# A helical minibinder against an archaeal kanamycin nucleotidyltransferase C-terminal domain-containing protein

Target sequence: MAEKLEKAVAENDRADFTEELRWAAETVTESLAAVRNAHLKRDQRDLRTRAFYMAWDTARVVFLYNRRYVLTTSWFWKQLFECRDQPRGFRKLVDVVAGFEKSTDSELLDAAEELWRETILMVERRGISLESKDISV

Starting binder: MSILELIELFLRSVDSPSAESILRFMYEFDKPADKVVEVLMEAYREYRETGSTESLEEVREVAERLRRRQ

Backbone model:
Amino acid sequence: MAEKLEKAVAENDRADFTEELRWAAETVTESLAAVRNAHLKRDQRDLRTRAFYMAWDTARVVFLYNRRYVLTTSWFWKQLFECRDQPRGFRKLVDVVAGFEKSTDSELLDAAEELWRETILMVERRGISLESKDISV
Amino acid sequence: MSILELIELFLRSVDSPSAESILRFMYEFDKPADKVVEVLMEAYREYRETGSTESLEEVREVAERLRRRQ
């Protein structure tokens, strides 16, 4: 048991998370597309639902970027905002996009667009190439 | 939030009614750590099915070694 665990820990420490991070970032782009579509349809329930999921997807990017693991969902947002490396303006943007702060539909969309842009910029600074930036609704 | 903290949470949780849920969440959400979680799940299954703590004591020994490196 100890030898298996030490091997797994060593492999994890050496792991390159580039593909996982690329996939997570591209998932945020797809989530933004869903937010845009819900806004165009003027479907407020779908807009708020899709925006919350987008905030969640962005959190996965930040956790992967920082090599941090979520221990329980009870600590999710606390753990997230304790990460060293975050998109610019991250906490304020997430509070709006996730629905922790009251916003108009237009303010929500603007925050989601900025959250996406700053998240992509952070990932690209690591030298990771993203293929889905031309996708729009 | 580190691999060490993940292992230490598992060790604290093995007798909790939530233990299996915690391991399943780690496996599904913390994908980059899935190899580590698979080993923890094996130790948990041995404990639950046989009552043996041998594998859990080995996990604890590894965690203590990792802690001393910090």

The site has two main parts. The binder's third and fourth helices lie along the target's N-terminal stretch, from M1 to N12. Its first two helices and the loop after them meet the target's R68–T72 loop and the nearby helical residues W56, R60, T73 and F76.

Nothing here has been measured: all structures and effects on binding are a model's predictions. Mutations always refer to the binder, and each candidate is made from, and compared with, the running best.

## L6→E/L66→W

This pair is expected to reduce affinity sharply. Binder L6 originally rests against the target's Y69, and binder L66 against its V9. Putting charge at one nonpolar contact and bulk at the other may disrupt both, but the candidate has no reliable pose to inspect.

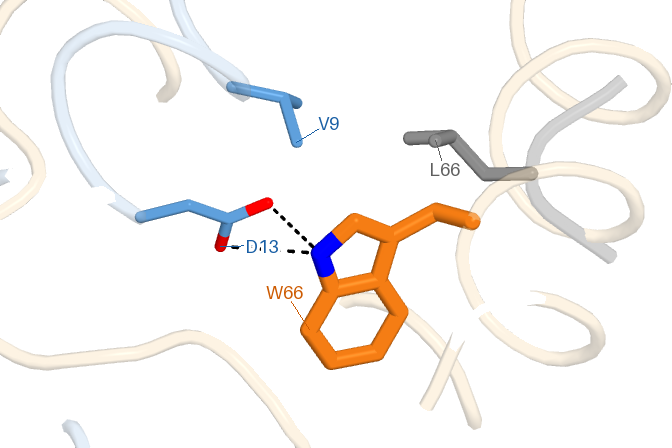
L66→W near target V9 and D13, with the old side chain gray, the new one orange and target residues blue. Here and below, any dashes link polar atoms that lie close in one sampled model; only those that persist from model to model count as bonds in the text.

## L6→M/L9→F

Affinity is expected to rise, and this candidate becomes the running best. Binder M6 keeps the contact with target Y69 and adds L71, while binder F9 extends beyond target L71 to W75. A flexible chain and a broad ring plausibly cover this hydrophobic patch better than the leucines, though their contributions cannot be separated.

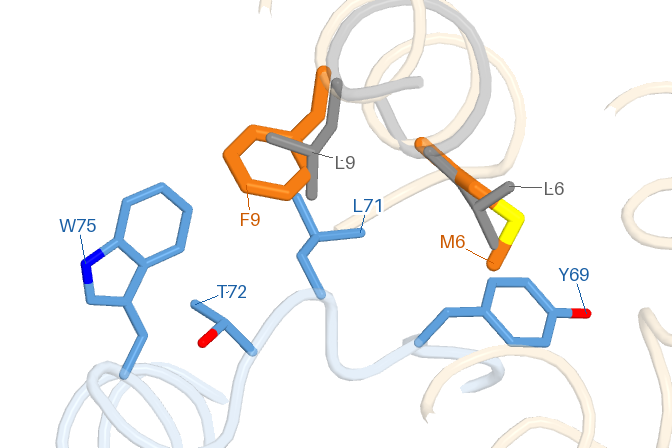
L9→F and L6→M beside target Y69, L71, T72 and W75.

## R69→D

Predicted affinity is essentially unchanged. Binder R69 only grazes the target's E6, and aspartate finds no lasting partner, so charge seems to matter little at this fringe position. The running best keeps arginine.

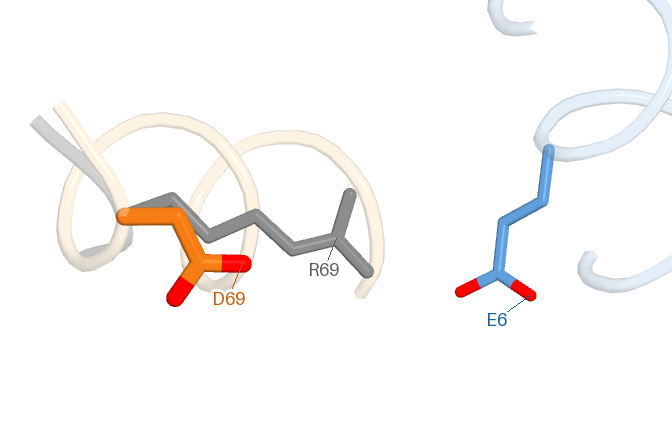
R69→D near target E6.

## P32→T/V36→T

Together these are expected to reduce affinity and are dropped. Binder T32 preserves proline's contacts, including a backbone hydrogen bond to target N12. Binder T36, however, merely brushes target A8 and V9, where valine sits snugly, and binder D30 loses hold of target V70. A hydroxyl on a nonpolar face, or a loop loosened without proline, could be responsible.

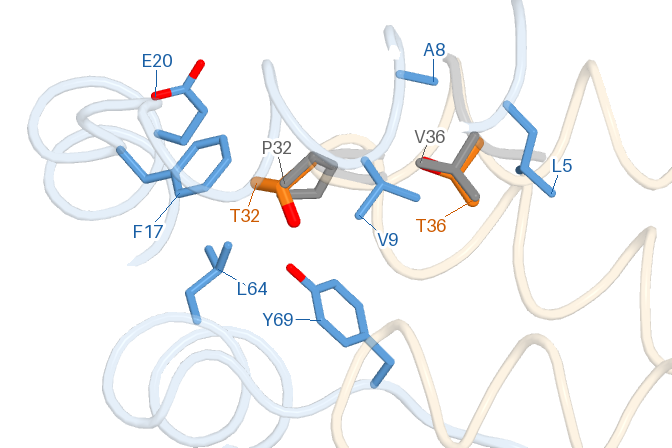
P32→T and V36→T with target A8, V9, F17, L64 and their neighbours.

## S55→W

No appreciable change in affinity is expected. Tryptophan touches the target's M1, as serine does, and binder V39 and V59 now meet it too. Extra packing around a chain end apparently earns little, and the mutation is not kept.

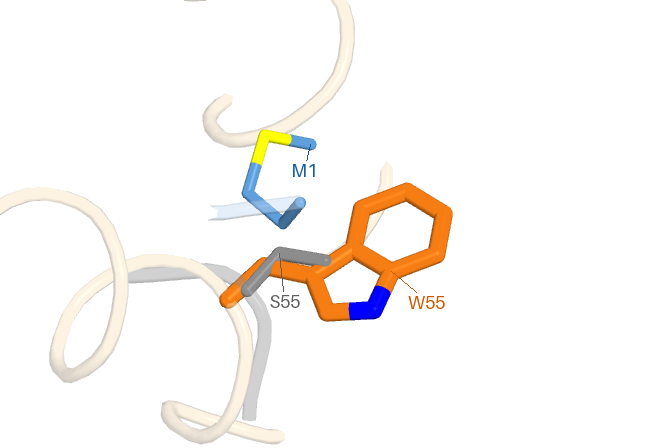
S55→W beside target M1.

## E28→R/F29→T/A33→I/E58→F

A steep fall in affinity is predicted, with no dependable pose. In the running best, binder F29 lies against target W56, F63, V70 and F76, a surface threonine is probably too small to cover. Binder E58 also gives up the carboxylate that hydrogen-bonds to the target's first residues. The changes at binder E28, near target R60, and A33, against target Y69, may contribute.

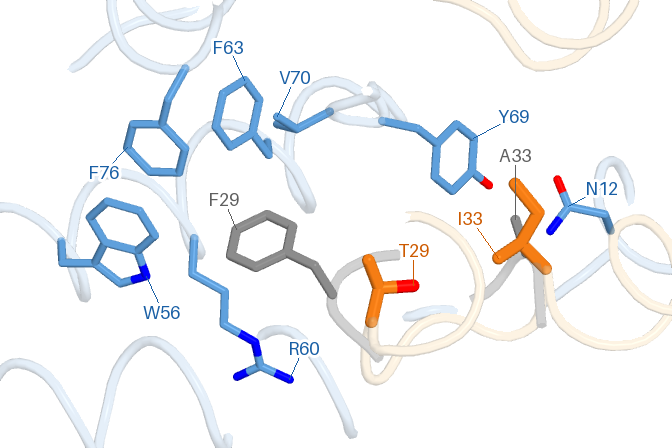
F29→T and A33→I among target W56, R60, F63, Y69, V70 and F76.

## M26→V/L40→F/A43→R/E58→Y

This combination is expected to weaken binding greatly. Binder M26, which touches target L71, is shortened, while larger residues replace binder L40, A43 and E58 around the target's M1, A2 and L5. Crowding is plausible, but the placement is too uncertain to confirm it.

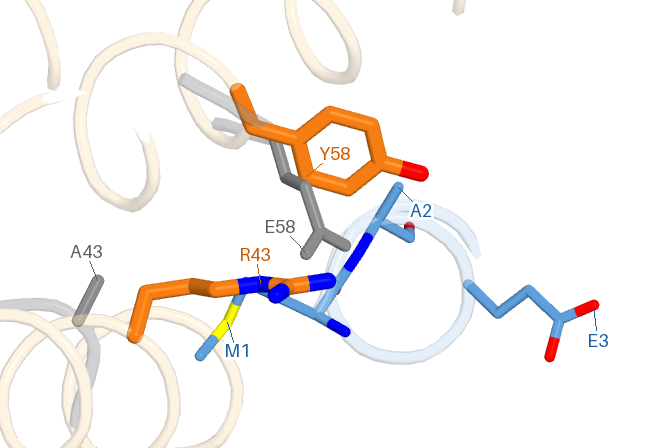
E58→Y and A43→R, laid onto the earlier design's pose, near target M1, A2 and E3.

## E28→M/F29→I/D30→E/V59→I

Predicted affinity drops heavily. Binder I29 loses phenylalanine's aromatic neighbours and only skims target R60, suggesting that hydrophobicity without reach is insufficient. Binder E30 still hydrogen-bonds to the backbone of target V70 but no longer packs against it. Binder I59 adds a contact with target M1, and M28 has no steady partner.

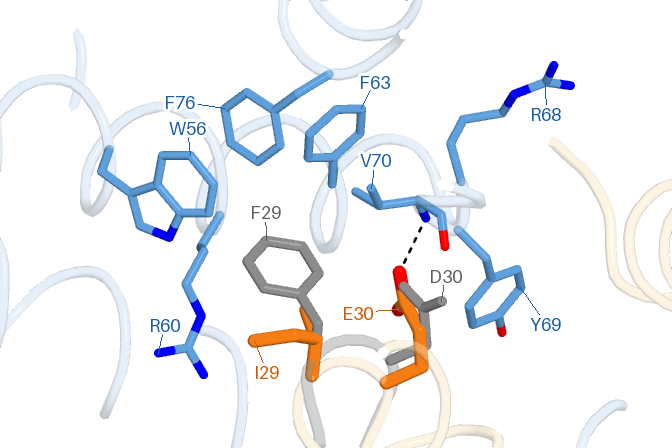
F29→I and D30→E with target W56, R60, F63, Y69, V70 and F76.

## D30→A/V39→E/E42→D/S55→I

The expected result is a large loss of affinity. Binder A30 cannot hydrogen-bond to target V70 as aspartate does, and the shorter D42 loses the salt bridge to target K4. Binder E39 keeps valine's partners but brings charge beside target L5, while I55 still meets target M1. Binder P32's hydrogen bond to target N12 also disappears, so lost polar anchors are a likely cause.

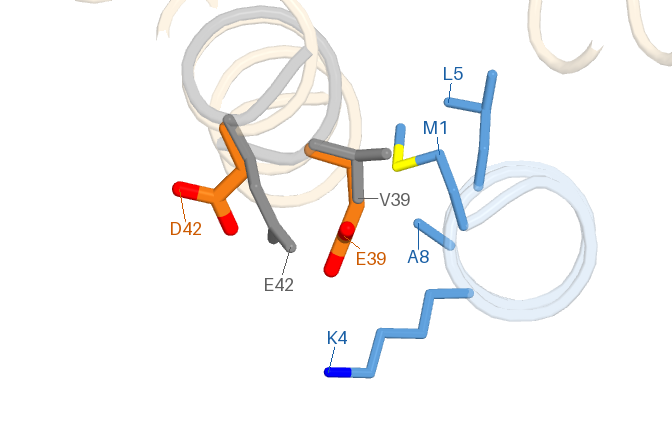
V39→E and E42→D beside target M1, K4, L5 and A8.

## S2→G

This mutation is expected to enhance affinity and joins the running best. The contacts do not explain why: serine and glycine both only brush the target's loop around Y69, and binder M1 actually loses its backbone hydrogen bond to that residue. Glycine may let the binder's N-terminus relax.

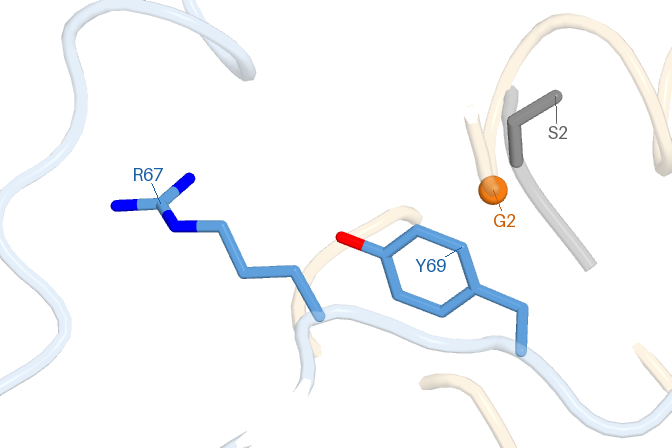
S2→G near target R67 and Y69.

## F29→D/V36→L/V39→F/A43→Y

Binding is predicted to be far weaker, and no trustworthy pose emerges. Binder D29 would place a carboxylate where phenylalanine meets target W56, V70 and F76, probably a costly burial. The other mutations enlarge small binder residues that fit against the target's first helix and M1.

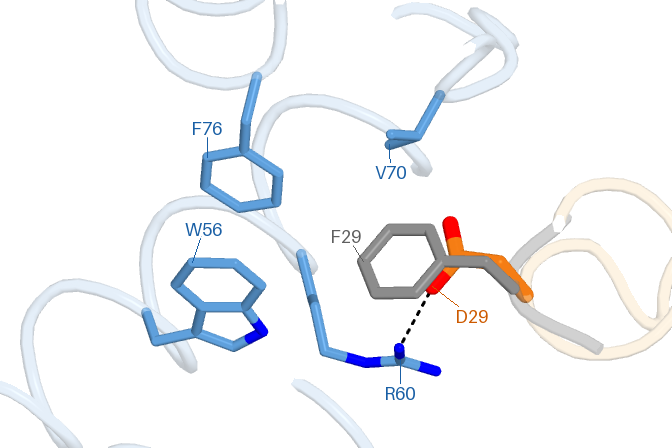
F29→D with target W56, R60, V70 and F76.

## I7→V/F9→Q/F25→L/K35→N

These mutations are expected to reduce affinity substantially. Binder Q9 loses the ring's contact with target W75, and V7 no longer reaches target L5. Binder L25 still meets target V70, T72 and T73, and N35 gains a hydrogen bond to the backbone of target A8. That bond seemingly cannot offset the thinner hydrophobic packing.

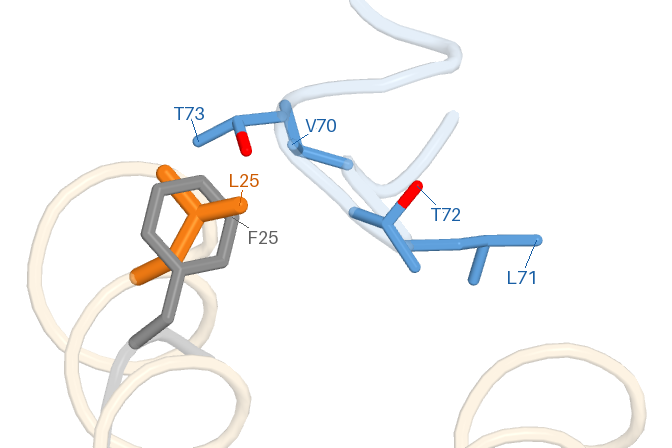
F25→L against target V70, L71, T72 and T73.

## E5→K/F9→L/A33→V/A43→P

Expected affinity falls a long way. Binder K5 loses glutamate's salt bridge and brings like charge near target R68. Binder L9 retains target L71 but lets go of T72 and W75. Binder V33 and P43 keep their partners, target Y69 and M1, although proline may also distort the third helix.

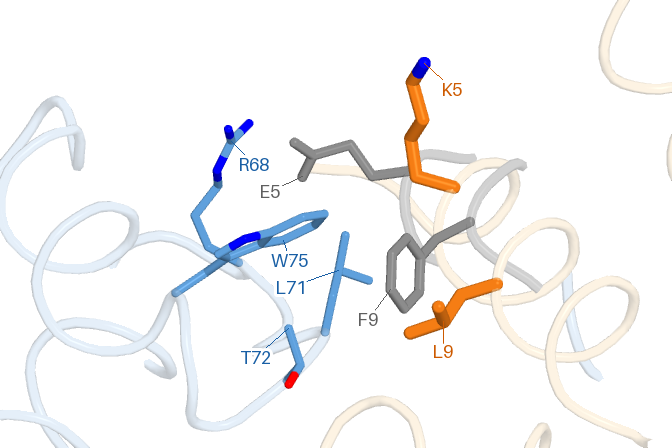
F9→L and E5→K near target R68, L71, T72 and W75.

## S55→A

Affinity is expected to stay about level. Alanine meets target M1 just as serine does, supporting the view that this position tolerates very different sizes. The running best is unchanged.

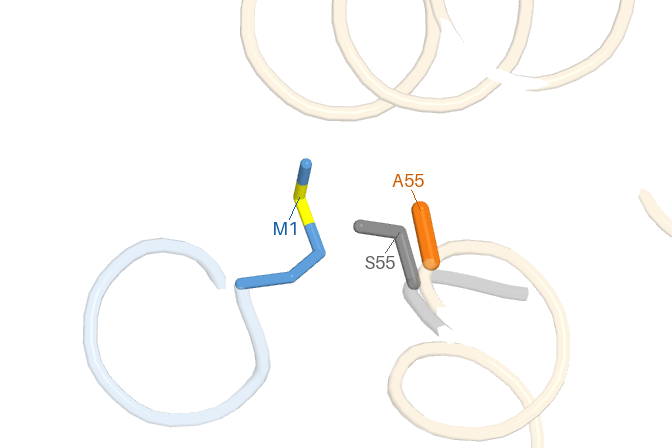
S55→A beside target M1.

## M1→S/F29→M/S55→A/R68→A

This set is expected to enhance affinity, and all of it is carried forward. Binder M29 keeps target W56 and R60, gives up V70 and F76, and adds a backbone hydrogen bond to R60. Binder M26 now packs against target L71. Methionine's flexible length may suit the site, but no mutation can take sole credit: binder positions 1 and 68 have no steady contacts before or after, and S55→A alone is neutral.

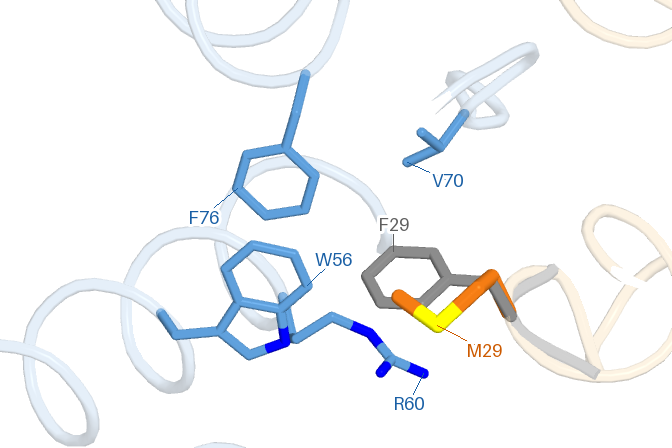
F29→M with target W56, R60, V70 and F76.

## A33→P/E58→L

A major loss of affinity is predicted. Binder L58 still touches target M1 and A2 but cannot accept hydrogen bonds from their backbone. Binder P33 stays against target Y69, yet its neighbour P32 loses the hydrogen bond to target N12, perhaps because adjacent prolines constrain the loop.

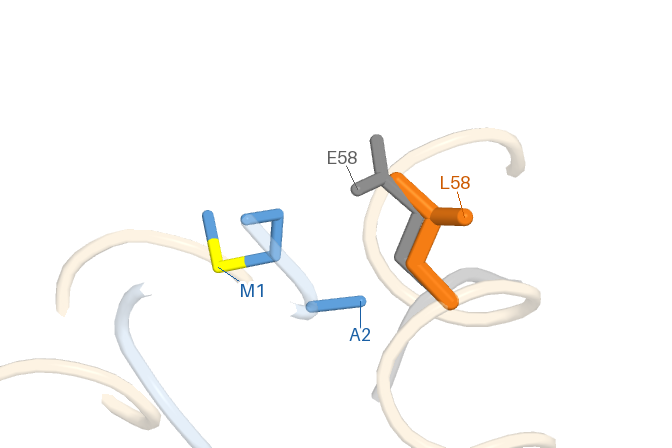
E58→L beside target M1 and A2.

## V62→L

The substitution is expected to reduce affinity. Binder V62 nestles among target A2, L5 and E6, whereas leucine loses A2, and binder I7 parts from target L5. The longer side chain appears to disturb a close fit.

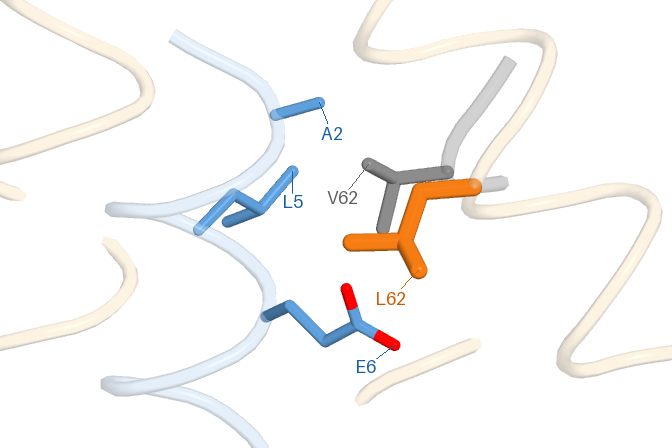
V62→L with target A2, L5 and E6.

## F9→I/D30→Y/V39→I/V62→N

Predicted affinity is much lower. Binder I9 retains only target L71, and polar N62 loses target L5 and E6. Binder I39 keeps valine's partners, and Y30 hydrogen-bonds to the backbone of target R68 and V70. As binder F25 also slips from target L71 and T72, poorer nonpolar packing is a reasonable explanation.

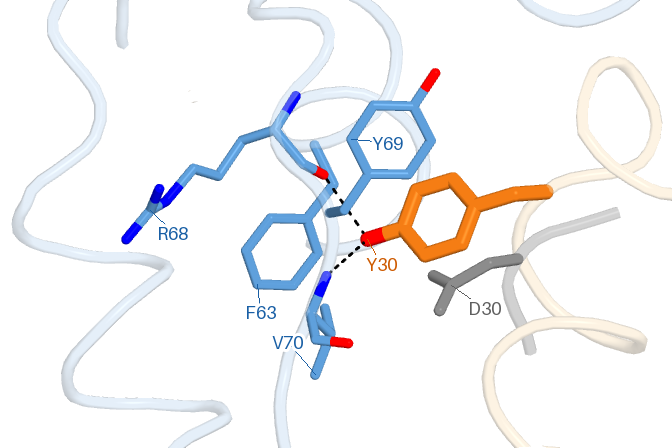
D30→Y near target F63, R68, Y69 and V70.

## The resulting design

The best design overall carries M1→S/S2→G/L6→M/L9→F/F29→M/S55→A/R68→A. It is expected to bind far more strongly than the starting binder, and its interface is modelled with confidence.

Final binder: SGILEMIEFFLRSVDSPSAESILRFMYEMDKPADKVVEVLMEAYREYRETGSTEALEEVREVAERLRARQ

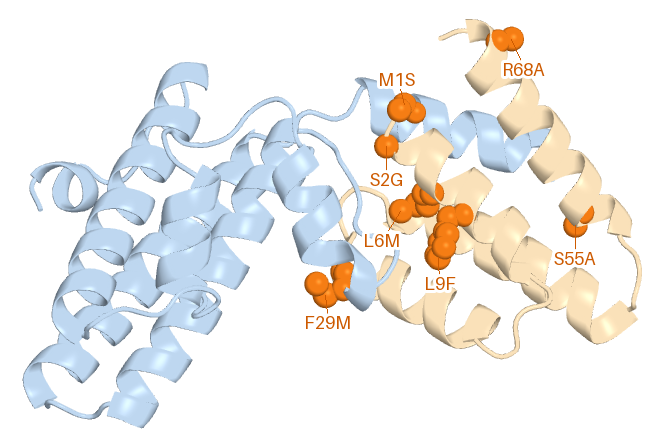
The whole final complex, with the target pale blue, the binder pale orange and side chains that differ from the start as orange spheres.

## What this target wants

The predictions favor broad hydrophobic cover over the target's Y69–W75 segment, supplied by binder M6, F9, F25 and M26. Position 9 appears to need a ring that reaches target W75. Position 29 suits methionine or phenylalanine against target W56 and R60; candidates with threonine, isoleucine or aspartate there fare badly.

Along the target's first helix, the predictions favor compact nonpolar residues: binder V36, V39, A43 and especially V62, where even leucine is a setback. Polar anchors surround this packing. Binder E5 pairs with target R68, E42 with target K4, D30 with the backbone of target V70, and E58 with the target's N-terminal backbone. The binder's P32 loop holds target N12.

Binder positions 55 and 69 look permissive, and glycine is favored at position 2. Elsewhere, the predictions argue against burying charge, removing the acidic anchors or forcing bulk against the target's first helix, though most of that evidence comes from combined mutations.